Engineer: The target is a TetR family transcriptional regulator from Alphaproteobacteria.

Target sequence: MVSMEDQNKTGASPNRRQDIMDHAIDLFLMRGYAGTSMADLARACGIQKASLYHHFASKDALFVSCVTEGYEAATRLLEHIRDDASLSDTDRIRKAIATLYGVIVASPVGRMSPLIAEVGMQMPEVASRFYEVFMRNQHDVLNEIIDKGLMNGTFRAHDRLGMEHMVFGPIVTLSLSREMLASSDRRDEFFPVDAIRKSHTAMILTLLGQIGGAQEEAS

Starting binder sequence: MFYFFVSFKFLKELQKNKSPDEMLIKTFFVWAKKVGNEDLYKIVYNAFKELLGLTDEELEKIIKEVEDL

Analyst: Every structure here is modeled, so each effect on binding is a prediction, not a measurement.

Engineer: What's the binding verdict on L11K and L51K in the binder?

Analyst: Unfavorable: weaker predicted binding. L11 originally rests on target M180, and L51 on target A202 and M203. The variant has no reliable placement, perhaps because lysine brings charge to these nonpolar surfaces. The starting design remains the reference.

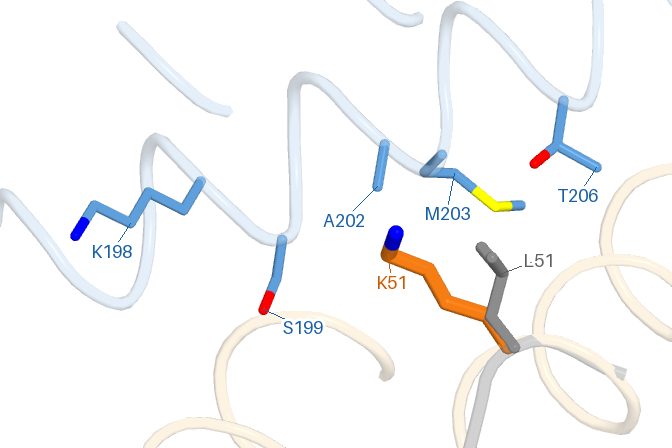
L51K near target A202 and M203, overlaid on the reference pose, with the old side chain gray, the new one orange and target residues blue. Dashes in these pictures mark polar contacts in a single prediction; the description keeps to bonds found in a majority of the models.

Engineer: Could you tell me whether P20I with L24R makes a weaker binder?

Analyst: Yes, a weaker one is predicted. In the reference, P20 meets target P192 and A195, while L24 meets target S199 and H200. The variant's position is uncertain. Losing proline's compact ring or adding a long, charged arginine could each disturb helix 2's fit.

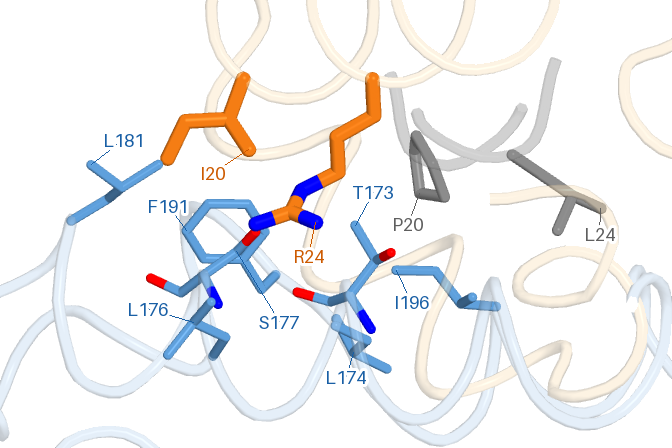
P20I and L24R overlaid on the reference pose, with target L174, F191 and I196.

Engineer: So if I introduce L24N and F28M, does binding go down?

Analyst: Yes, predicted binding drops. F28 nestles among target M166, P170, H200 and M203. Methionine gives up the flat ring, and asparagine makes neighboring position 24 polar. Either might loosen the packing, but there is no trustworthy pose to check.

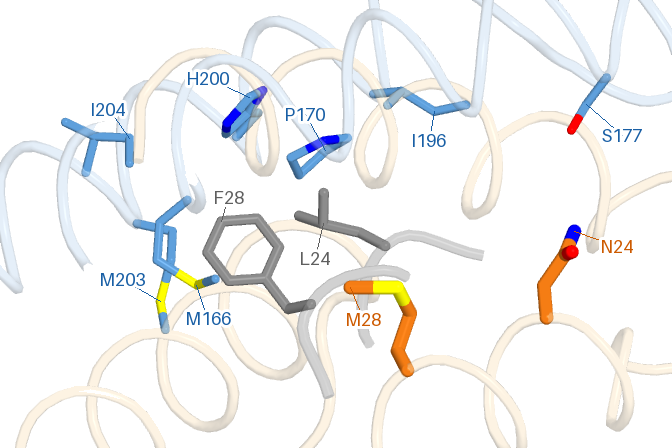
L24N and F28M overlaid on the reference pose, with target M166, P170, H200 and M203.

Engineer: What's the verdict on F28K with V44G?

Analyst: Unfavorable, with weaker binding expected and no settled pose. Lysine would put charge in F28's largely hydrophobic pocket. Glycine removes the side chain that touches target L207 and may also destabilize helix 3.

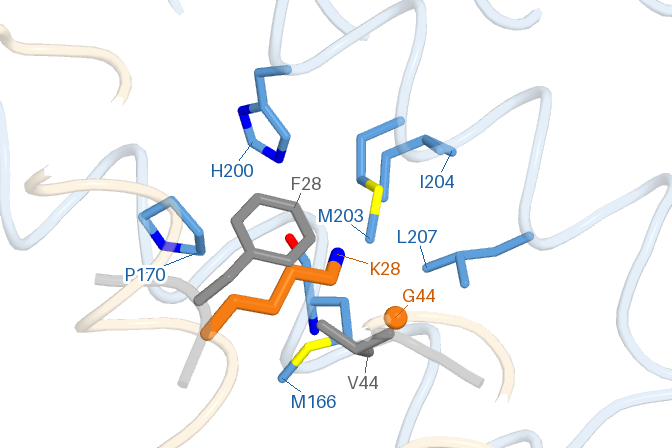
F28K and V44G overlaid on the reference pose, with target M166, M203 and L207.

Engineer: I wonder whether F10K with F28W weakens the binder.

Analyst: It does, in the prediction. F10, in helix 1, lies against target T173, and lysine would replace its ring with a flexible, charged chain. Tryptophan keeps position 28 aromatic but could crowd the pocket. The docking is too uncertain to show which matters.

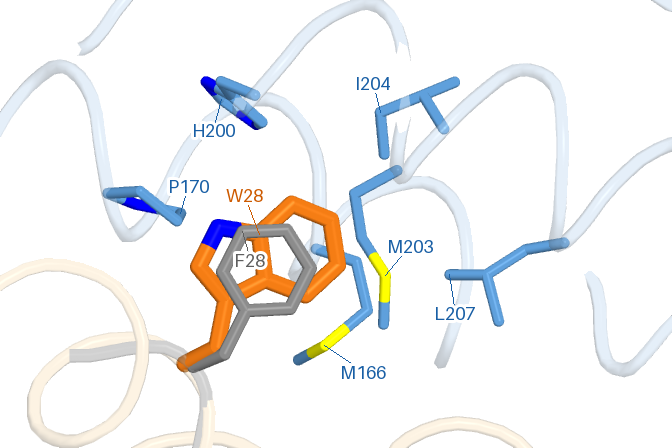
F28W overlaid on the reference pose, with target M166, P170, H200 and M203.

Engineer: If I introduce M23D and F28Y, does binding fall?

Analyst: Yes, computed binding falls, and no dependable pose emerges. M23 contacts target L174 and F191, oily neighbors ill suited to aspartate. Tyrosine adds a hydroxyl that may lack a partner. These variants never change F28 alone, so its own tolerance stays unclear.

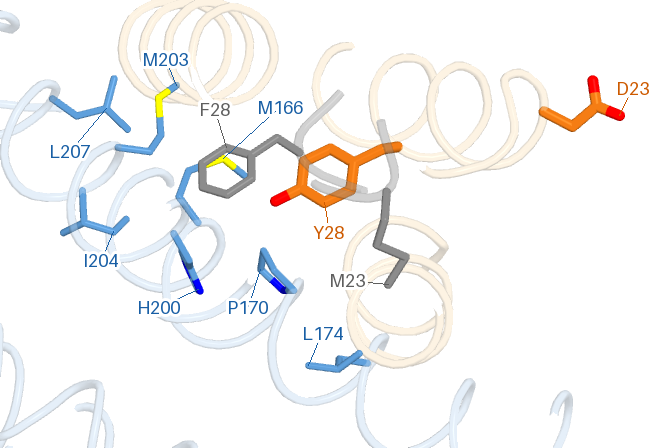
M23D and F28Y overlaid on the reference pose, with target L174, M166 and M203.

Engineer: What's the call on T27Q with V35N?

Analyst: Unfavorable: weaker modeled binding. Along helix 2, T27 sits against target P170 and T173, and V35 against target H165. The new arrangement is unresolved, but I suspect these short, branched side chains fit better than polar amides.

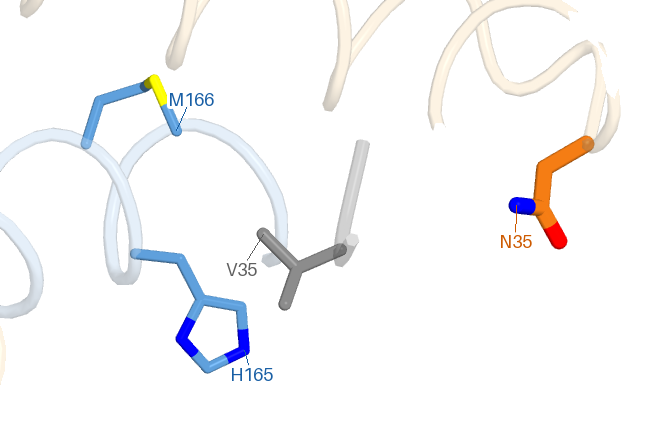
V35N overlaid on the reference pose, with target H165 and M166.

Engineer: Would L24K with T27A make a weaker binder?

Analyst: Yes, weaker by prediction, without a credible pose. Alanine offers less surface to target P170 and T173, while lysine puts charge near target S199 and H200. Every polar replacement of L24 so far accompanies a loss, suggesting a hydrophobic preference, though each has a partner substitution.

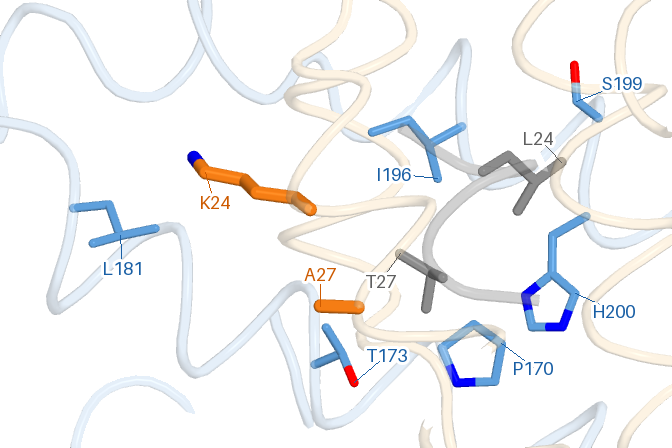
L24K and T27A overlaid on the reference pose, with target P170, T173, S199 and H200.

Engineer: So with S7I and L14M, does binding go down?

Analyst: Yes, it is predicted to drop. S7 hydrogen-bonds to target T173, which isoleucine's side chain cannot do. L14 only grazes the target around L181 and F191. The lost bond is a plausible cause, though the variant cannot be placed with confidence.

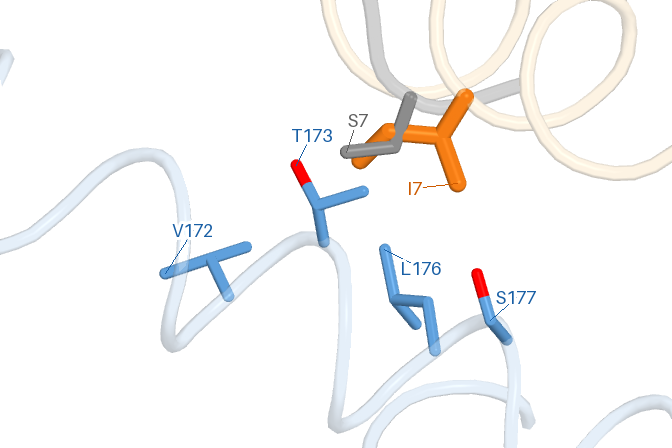
S7I with target V172, T173, L176 and S177.

Engineer: What's the verdict on A32L with L40H?

Analyst: Unfavorable: weaker predicted binding and an ill-defined pose. A32 just brushes target M166, and L40 lies over target G162. Leucine may be too bulky at 32, or histidine too polar at 40. The reference is still the starting design.

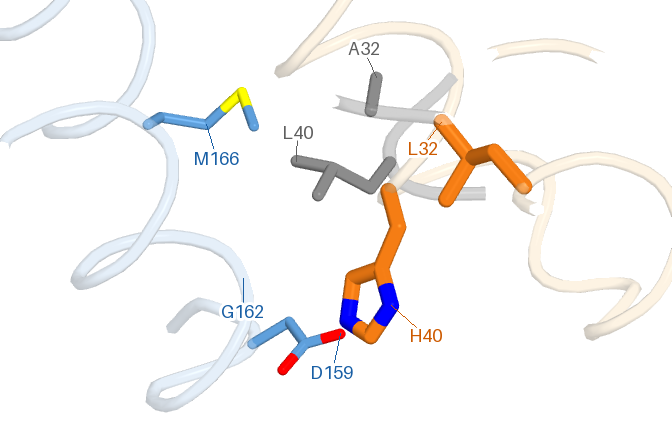
A32L and L40H overlaid on the reference pose, with target D159, G162 and M166.

Engineer: Can you tell me whether F8L with W31Y weakens the binder?

Analyst: Not weaker; predicted to be far stronger, in fact. Position 8 shifts from target M180 to L176. Y31 keeps tryptophan's hydrogen bond to target T173 and its contact with G169, but leaves M166 and P170. Binder L14 gains target F191 and binder L24 gains target P170, while binder F5 loses target M121. Smaller side chains may let the helices seat better, though neither substitution is isolated. This becomes the reference.

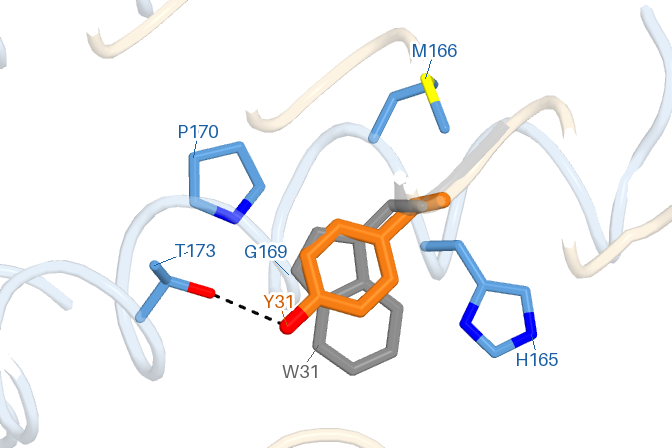
W31Y with target M166, G169, P170 and T173.

Engineer: If I add L11F and K34H, does binding go down?

Analyst: No, predicted binding goes up. L11 touches target S177 and M180 in the reference; F11 keeps both and reaches target L181 and F191. Position 34 makes no lasting contact either way. Other contacts rearrange, with binder Q15 moving from target L181 to F190. The larger ring covering a hydrophobic patch is the likelier explanation, and both substitutions join the reference.

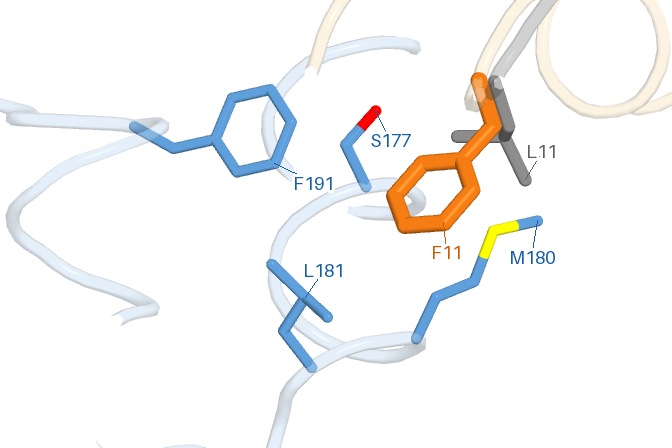
L11F with target S177, M180, L181 and F191.

Engineer: What's the verdict on Q15L with I43Q?

Analyst: Favorable: stronger modeled binding. Q15 touches target F190, whereas L15 lies against both F190 and F191. Position 43 only skims target L207, before and after. Binder N37 adds packing against target D159, and binder L8 loses target L176. Leucine probably suits those aromatic rings better than an amide does, although the pair shares the credit. Both carry forward.

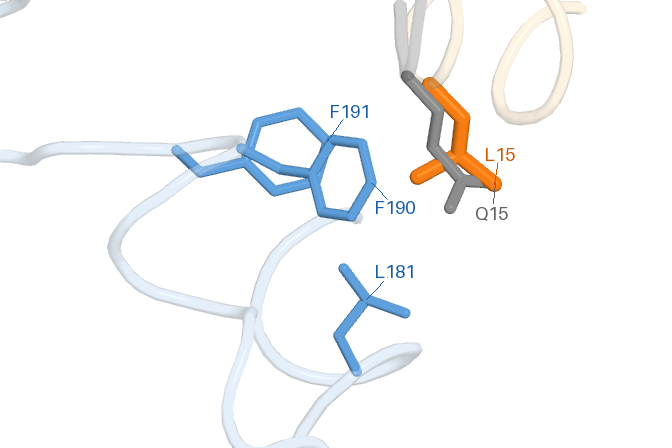
Q15L with target L181, F190 and F191.

Engineer: I wonder whether N37E with Q43G makes it weaker.

Analyst: Not weaker, just about equivalent in the prediction. N37, in a loop, hydrogen-bonds to target D159; E37 instead puts negative charge beside that aspartate. Position 43 stays marginal. Binder Y3 gains target M135 and binder Y31 gains target P170, possibly offsetting the repulsion, but the contacts don't settle it. The reference is unchanged.

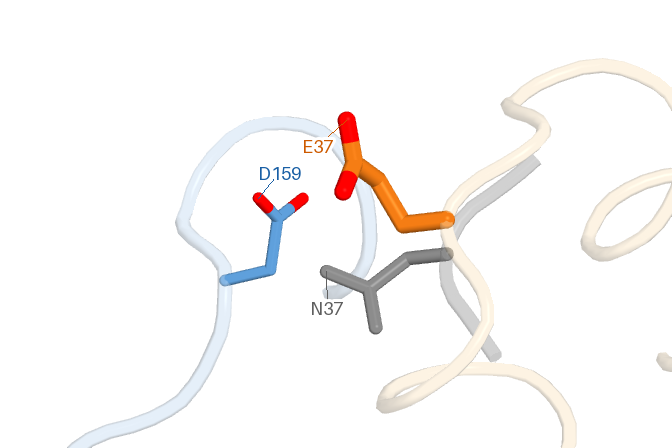
N37E with target D159.

Engineer: So if I introduce F2N and M23A, does binding go down?

Analyst: Yes, predicted binding drops sharply. M23 fits among target T173, L174, F191 and I196, and alanine loses that packing. Binder P20 also loses target P192, and binder T27 loses target T173. Position 2 has no persistent contact in either form, so the emptied pocket is the likely cause. Neither substitution is kept.

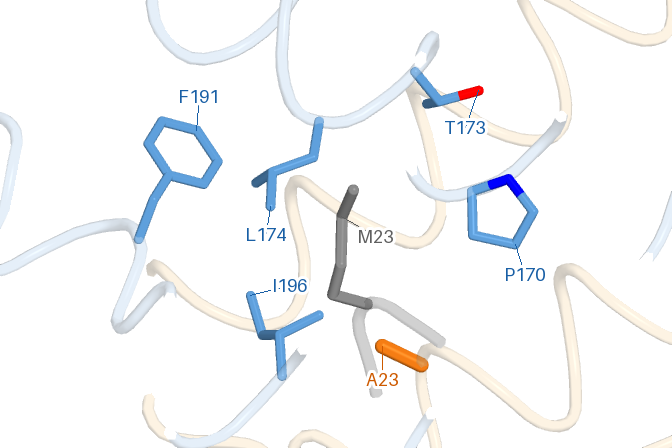
M23A with target T173, L174, F191 and I196.

Engineer: Which design comes out best overall?

Analyst: The one carrying F8L, L11F, Q15L, W31Y, K34H and I43Q. It is predicted to bind far better than the start, with a confidently modeled interface.

Final sequence: MFYFFVSLKFFKELLKNKSPDEMLIKTFFVYAKHVGNEDLYKQVYNAFKELLGLTDEELEKIIKEVEDL

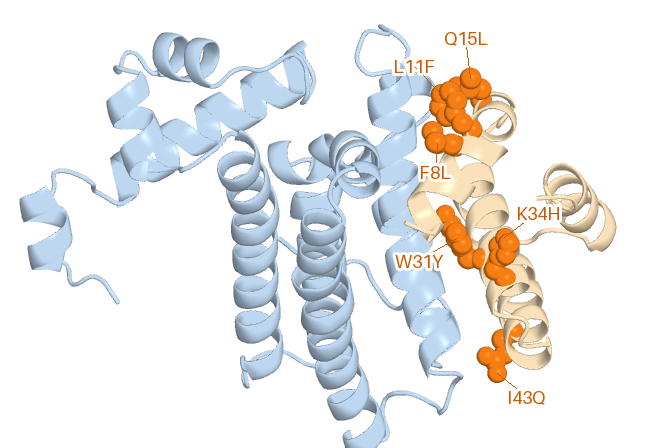
The final complex, with the target pale blue, the binder pale orange and side chains that differ from the start as orange spheres.

Engineer: What does this target want from a binder?

Analyst: The predictions favor broad hydrophobic packing. On helix 1, that means aromatic F11 and nonpolar L14 and L15 around target F191, with Y3 against target H165 and F168. On helix 2, they favor a long nonpolar side chain at 23, leucine at 24, compact T27, phenylalanine at 28 and tyrosine at 31, hydrogen-bonded to target T173. Helix 3 covers target M203 and L207 with nonpolar V44, A47, F48 and L51.

Binder positions 37 and 43 appear more forgiving. The predictions discourage charge on the hydrophobic face, particularly at 11, 23, 24, 28 and 51, and shrinking M23. Because the substitutions come in pairs, each single-position preference remains an inference.